Engineer: The target is molybdopterin-guanine dinucleotide biosynthesis protein A from Nitrosomonadales, possibly just one domain of it, and the binder is a nanobody, numbered sequentially along its chain.

Target: MRATTNTEQNQAAGIIPWRVLKVNALPVFQLSVQFIDGTEGIVDMAAFLRRDCGIFESLRDAGMFSTAHIENGAVTWENGLDLAPDRMYDELQNAEVYVVR

Starting binder: QVQLQESGGGLVQPGGSLRLSCAASGSTVTDYHMGWYRQAPGKQREQVATISSRGRTYYADSVKGRFTISRDNAKNTVYLQMNSLKPEDTAVYYCNAERYGPVGGYQESWGQGTQVTVSS

Backbone model:
């Protein structure tokens, strides 16, 4: 969690644009994300999760999927999985929806 | 776990140049987002430059056009070329490595820092 105050040694977001600031889990395995530079978009994981997705199979459980939150500038789930934020950022520069394959 | 060792700091006059090195061991630099941070006395640590695992580079506005981050995969080393140095660049410079991944989660390592002093 990030905070900025005049009396604390908290720091505003850095120069790396791919830091995710906010995430919300949405129905049908989608994520609404906002990056520190203001970029926003949807990450659609439905097709990816329907196929053989290895370690990500646990996210097919809607309860686990809904645990999505931000740790260290990346979308992270309670079971420790995360998504690389730099790839997500690149995809969302050219589209409003990143369909994970 | 990757371990990082900085070198190349020193005293330099304004307008001068320095090249910082960050030698990595224990893991390959291309598995990480590698970056340089700096901290002046009494100030918060700030990001200076980053090279992503995929090779993209990002710079703080205050150093853009003057500093260049690069990576030598054969030497497992990341560099920061600092040109047109100003007194405001005086700080301890730290190398940072971070990575995300489904296996093992987030990992971060820091070097111990190297002092850069820009003074007449």

How does it sit?

Analyst: Every structure and binding effect here is computed, not measured. Binder Q47, T50, S52 and Y58 cover the target loop from G14 to W18, while H33 touches target W18 and D86. Binder R56 and E98 form salt bridges with target D90 and R19, respectively. In CDR3, Y100 lies against target A74, D82 and P85. This design is our first baseline.

Engineer: Binder Y58, in CDR2, packs against target I15, P17 and W18. Does the Y58A mutant bind more tightly?

Analyst: No, predicted binding is essentially unchanged, so the baseline stays. Alanine keeps the W18 contact, and binder H33 loses it. New contacts from binder S52 and R54 to target D86, and from R56 to W18, may offset the missing ring.

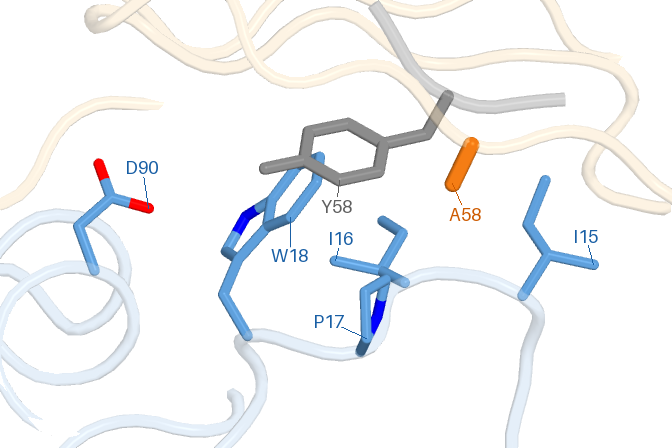
Y58A beside target I15, P17 and W18, with the old side chain gray, the new one orange and target residues blue. Each close-up shows one of several predicted models, with close polar atoms joined by dashes; some don't hold up in repeat predictions, and the text doesn't count them.

Engineer: Binder H33, in CDR1, rests against target W18 and D86. How do you rate H33P?

Analyst: Most likely beneficial, and it becomes the baseline. Proline keeps both contacts, while binder S52 gains a hydrogen bond to target D90 and the S53 backbone gains one to D86. The compact ring may let CDR2 settle against that acidic helix.

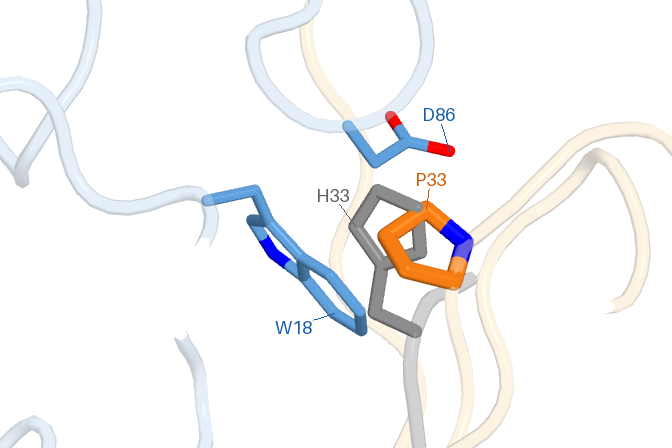
H33P with target W18 and D86.

Engineer: Binder Y106, in CDR3, lies against target N72. Will Y106G engage the target more strongly?

Analyst: No, far less strongly by prediction, so it is dropped. No reliable pose emerges. Removing the ring and loosening the backbone may leave CDR3 poorly supported.

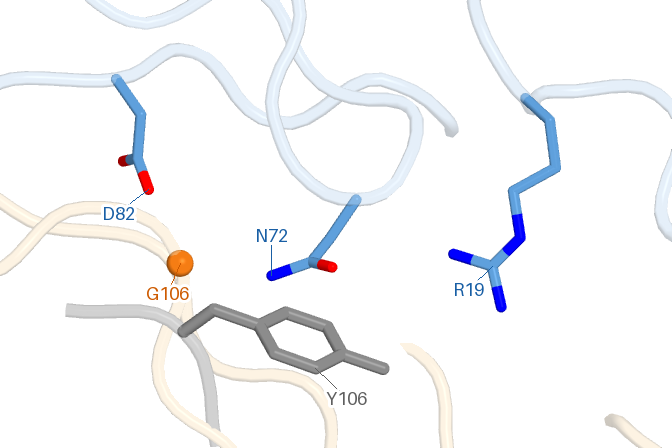
Y106G with target R19, N72 and D82.

Engineer: Binder P33 touches target W18 and D86. Does P33L make a weaker binder?

Analyst: Yes, it is predicted to be weaker, and proline stays. Leucine keeps both contacts, but hydrogen bonds from binder Q47 to the target I15 backbone and from S52 to D90 disappear. Its branched bulk may shift the fit, despite some new packing elsewhere.

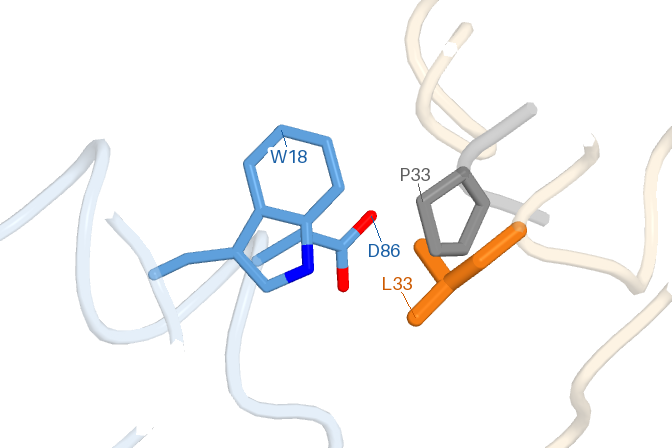
P33L with target W18 and D86.

Engineer: Binder Y59, in CDR2, only grazes target I15. Do you estimate that Y59G strengthens, weakens or preserves binding?

Analyst: Preserves it, by this estimate, and the baseline stands. Glycine grazes I15 too, suggesting the ring adds little to the interface.

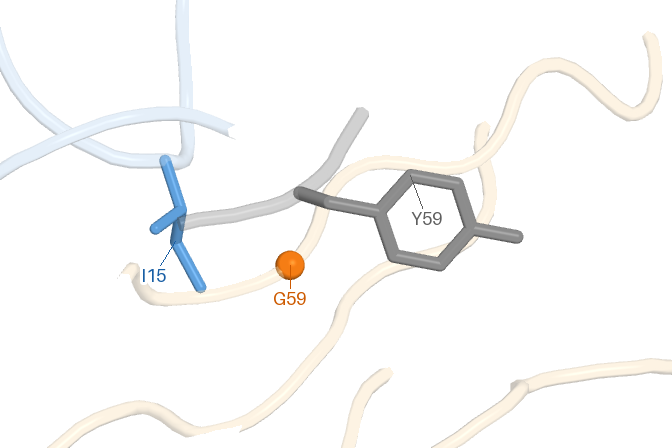
Y59G with target I15.

Engineer: Binder S52, in CDR2, touches target W18 and hydrogen-bonds to D90. Does S52H bind more tightly?

Analyst: No, modelled binding is weaker, so serine stays. Histidine contacts W18, D86 and D90 and bonds to the D86 backbone, and binder R54 gains a salt bridge to D90. But the serine's D90 bond goes, as does the binder S53 backbone bond to D86. The ring probably crowds CDR2.

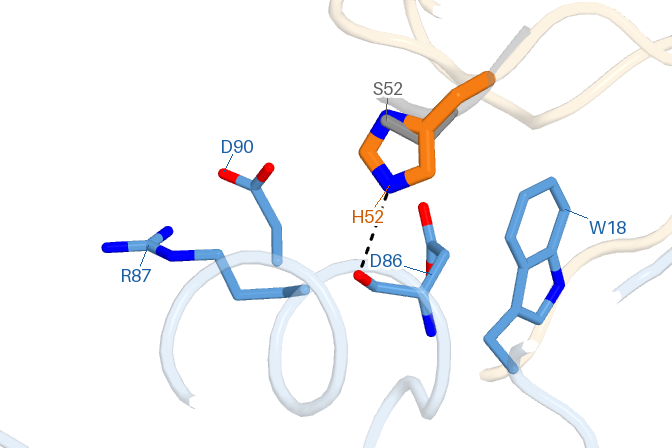
S52H with target W18, D86, R87 and D90.

Engineer: Binder P33 meets target W18 and D86, and Y58 now meets P17, W18 and Y89. How do you rate P33N with Y58L?

Analyst: Most likely neutral, so neither is kept. Asparagine retains W18, and leucine retains P17 and W18. Binder S52 and S53 lose their hydrogen bonds to the helix, while R54 gains a salt bridge to target D90, which may compensate. The substitutions' separate effects are unknown.

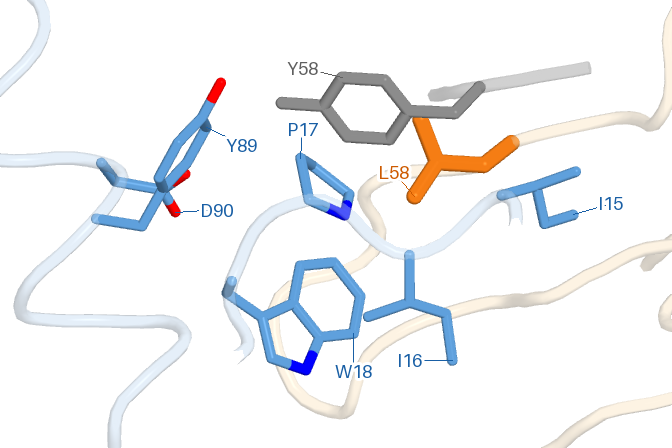
Y58L, from the double mutant, with target P17, W18 and Y89.

Engineer: Binder R56, in CDR2, forms a salt bridge with target D90 and touches Q93, while P33 lies on W18 and D86. Will P33K with R56H engage more strongly?

Analyst: No, the prediction is far weaker, with no dependable pose, and both are discarded. Histidine is shorter and mostly uncharged, so it may forfeit the salt bridge, while lysine may fit poorly beside W18. Either could be responsible.

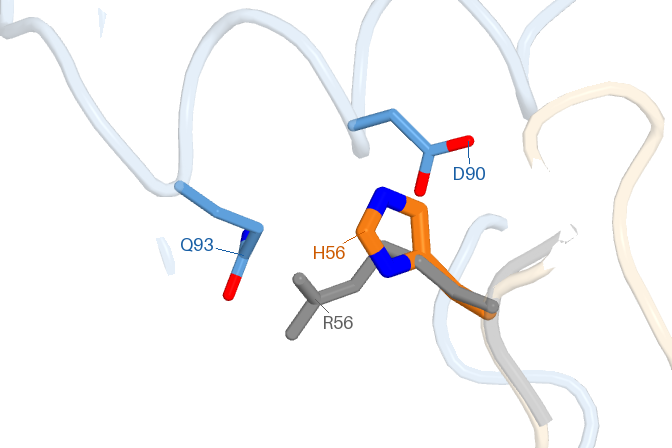
R56H with target D90 and Q93, with the mutant overlaid on the earlier design's pose.

Engineer: Binder T30, in CDR1, has no consistent target contact, and Y58 covers target P17, W18 and Y89. Does T30S with Y58A weaken binding?

Analyst: No, predicted binding is stronger, and both enter the baseline. S30 makes no lasting contact, and A58 just brushes target I15. Binder R56 trades its packing on D90 for Y89, perhaps using space the tyrosine vacates. Y58A alone is neutral in the starting design, so the gain may depend on T30S, on P33 or on both.

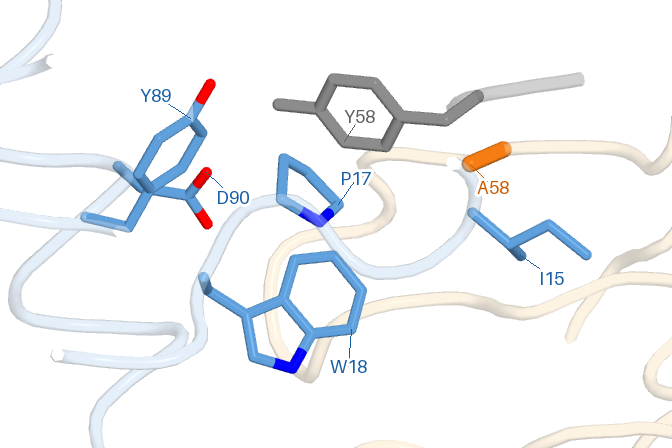
Y58A, from the double mutant, with target I15, P17, W18, Y89 and D90.

Engineer: Binder T28, also in CDR1, makes no regular target contact. What is your estimate for T28S?

Analyst: Binding is preserved, by this estimate, and the baseline holds. Serine also stays clear of the target, so the lost methyl group probably matters little.

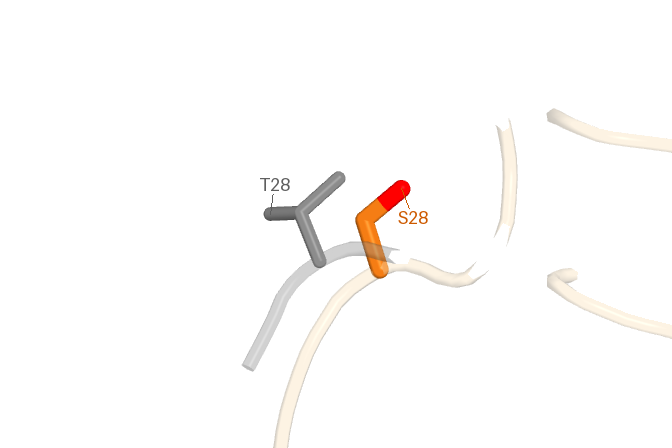
T28S, with no target residue near enough to draw.

Engineer: Binder A58 lightly touches target I15. Does A58S bind more tightly?

Analyst: No, computed binding is about the same, so alanine stays. Serine adds a hydrogen bond to the I15 backbone, but that may only repay the cost of shedding bound water.

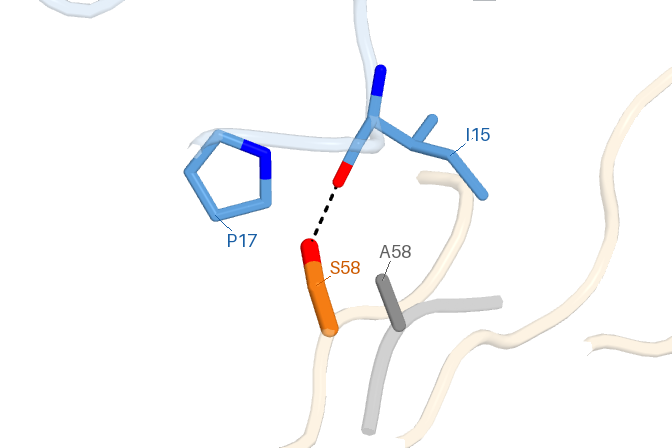
A58S with target I15 and P17.

Engineer: Binder S52 contacts target W18 and D86 and bonds to D90. Binder Y100 bonds to the target N72 backbone and lies against A74, D82, A84 and P85. How do you rate S52L with Y100W?

Analyst: Most likely very harmful, and neither is kept. The mutant has no trustworthy pose. Both substitutions replace a hydroxyl-bearing side chain with a larger one, so crowding or lost hydrogen bonds are plausible at either site.

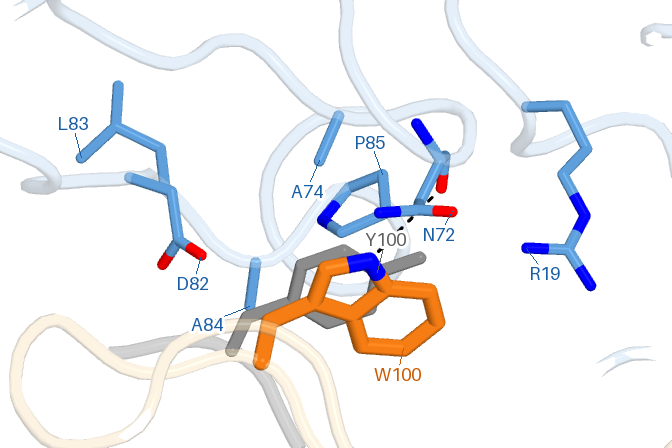
Y100W, from the double mutant, with target N72, A74, D82, A84 and P85.

Engineer: Binder S53, in CDR2, hydrogen-bonds to target D86 through both backbone and side chain. Will S53L engage more strongly?

Analyst: No, it is expected to bind far less strongly, so serine stays. No convincing pose is found. Leucine removes the hydroxyl and would put nonpolar bulk against a charged surface, a likely mismatch.

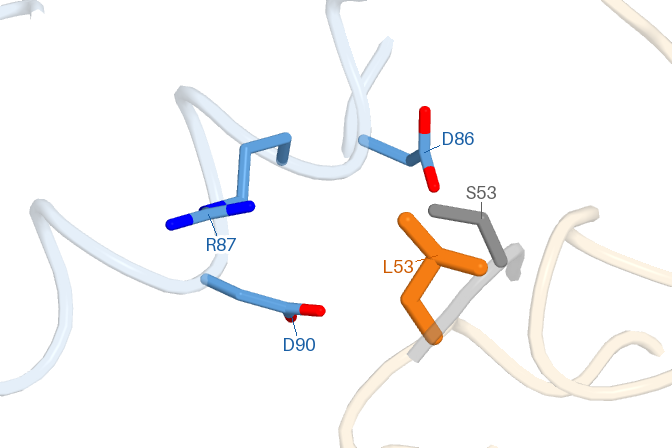
S53L with target D86, R87 and D90.

Engineer: Binder I51, in CDR2, skims target W18, and Y106 rests on N72. Does I51T with Y106R make a weaker binder?

Analyst: Yes, weaker in the prediction, and both are dropped. T51 still skims W18. R106 touches N72, bonds to its backbone and uses its own backbone to bond to D82, but brings positive charge near target R19. Repulsion may cost binding, though threonine could also disturb the nanobody's own packing.

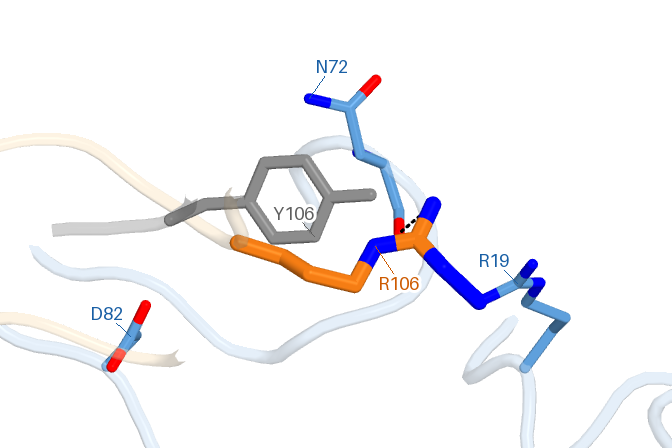
Y106R, from the double mutant, with target R19, N72 and D82.

Engineer: Binder P102, in CDR3, packs against target I55 and F56. Does P102G strengthen, weaken or preserve binding?

Analyst: Strengthens it greatly, by this estimate, making a new baseline. Glycine only brushes I55 and D82, but binder Y100 gains contact with target L83, and Q47 with G14. Backbone freedom may let CDR3 seat better, which the local contacts alone would not suggest.

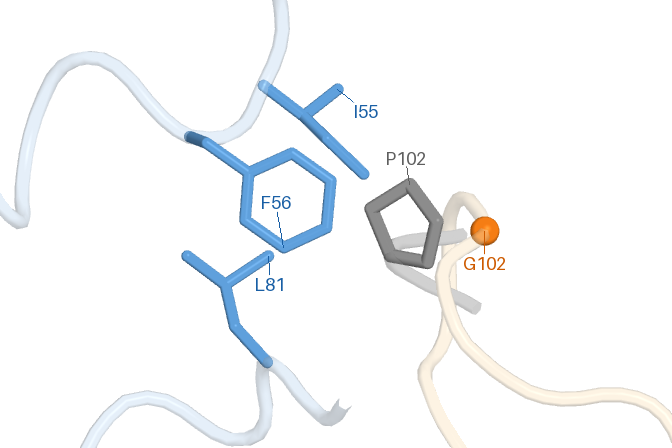
P102G with target I55, F56 and L81.

Engineer: Binder G105, in CDR3, makes faint contact with target G80 and D82. Does G105S bind more tightly?

Analyst: No, predicted binding is weaker, so glycine stays. Serine makes the same faint contacts, but the newly gained ones with target L83 and G14 vanish. The loop may need a backbone shape that glycine adopts more easily.

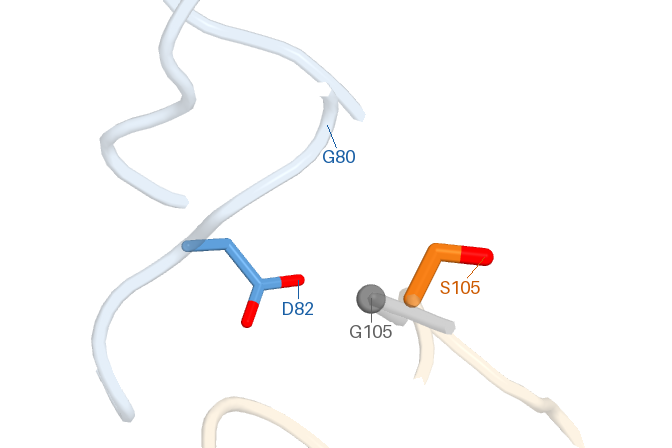
G105S with target G80 and D82.

Engineer: Binder S52 touches target W18 and D86 and bonds to D90, while S53 bonds to D86. How do you rate S52Y with S53H?

Analyst: Most likely very harmful, and both serines stay. Tyrosine contacts W18, D86 and D90. Histidine keeps the backbone bond to D86, touches R87 and bonds to D90. Yet binder Q47 loses its bond to the target I15 backbone, and T50 loses contact with I15. Together the rings may lever the binder off that loop.

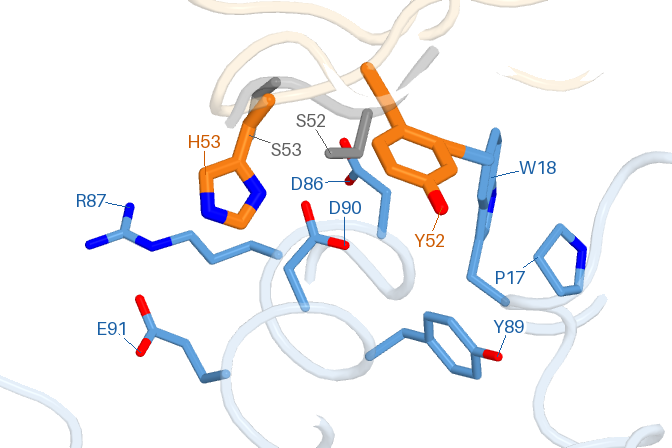
S52Y and S53H with target W18, D86, R87 and D90.

Engineer: Take binder S52 again, with its W18 and D86 contacts and its bond to target D90. Will S52L alone engage more strongly?

Analyst: No, far less strongly by prediction, and the baseline stands. Leucine touches W18 and D86 but cannot bond to D90. Binder P33, Q47 and T50 lose packing on target W18, G14 and I15, respectively, suggesting crowding. This substitution could account for the earlier double mutant's loss, leaving Y100W unresolved.

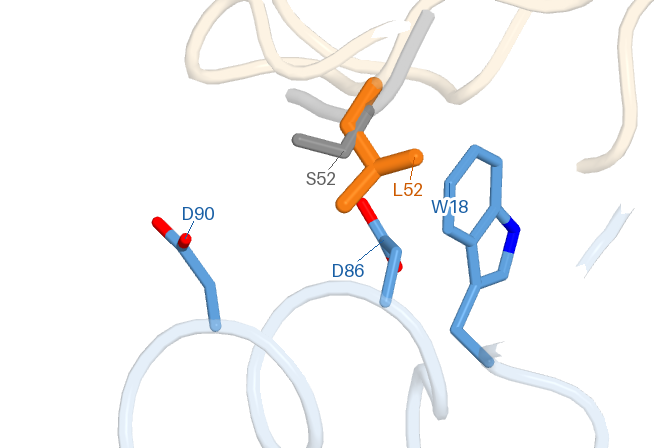
S52L with target W18, D86 and D90.

Engineer: Which design is best overall?

Analyst: The one carrying T30S, H33P, Y58A and P102G. It is predicted to bind far better than the start, with a confidently modelled interface.

Final binder: QVQLQESGGGLVQPGGSLRLSCAASGSTVSDYPMGWYRQAPGKQREQVATISSRGRTAYADSVKGRFTISRDNAKNTVYLQMNSLKPEDTAVYYCNAERYGGVGGYQESWGQGTQVTVSS

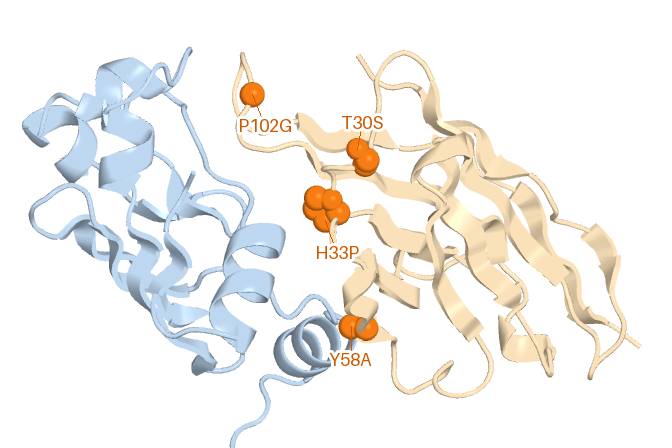
The final complex, with the target pale blue, the binder pale orange and side chains that differ from the start as orange spheres.

Engineer: What does this target want from a binder?

Analyst: The predictions favor small polar side chains against the helix bearing target D86 and D90. Binder S52 and S53 supply hydrogen bonds there, and R56 adds a salt bridge to D90. Proline at binder 33 suits target W18 and D86, while Q47 and T50 cover the loop around I15. Binder 58 and 59 need no aromatic ring.

In CDR3, the predictions favor glycine at 102 and 105, and keeping Y106 against target N72. The favored design also retains E98 paired with target R19, Y100 against A74 and D82 through P85, and the G101 backbone bonded to D82, though none of these is tested alone.

They argue against bulk at binder 52 or 53, leucine at 33, glycine at 106 and, less certainly, positive charge near target R19. An added contact is not enough in these models, especially when it disturbs the fit elsewhere.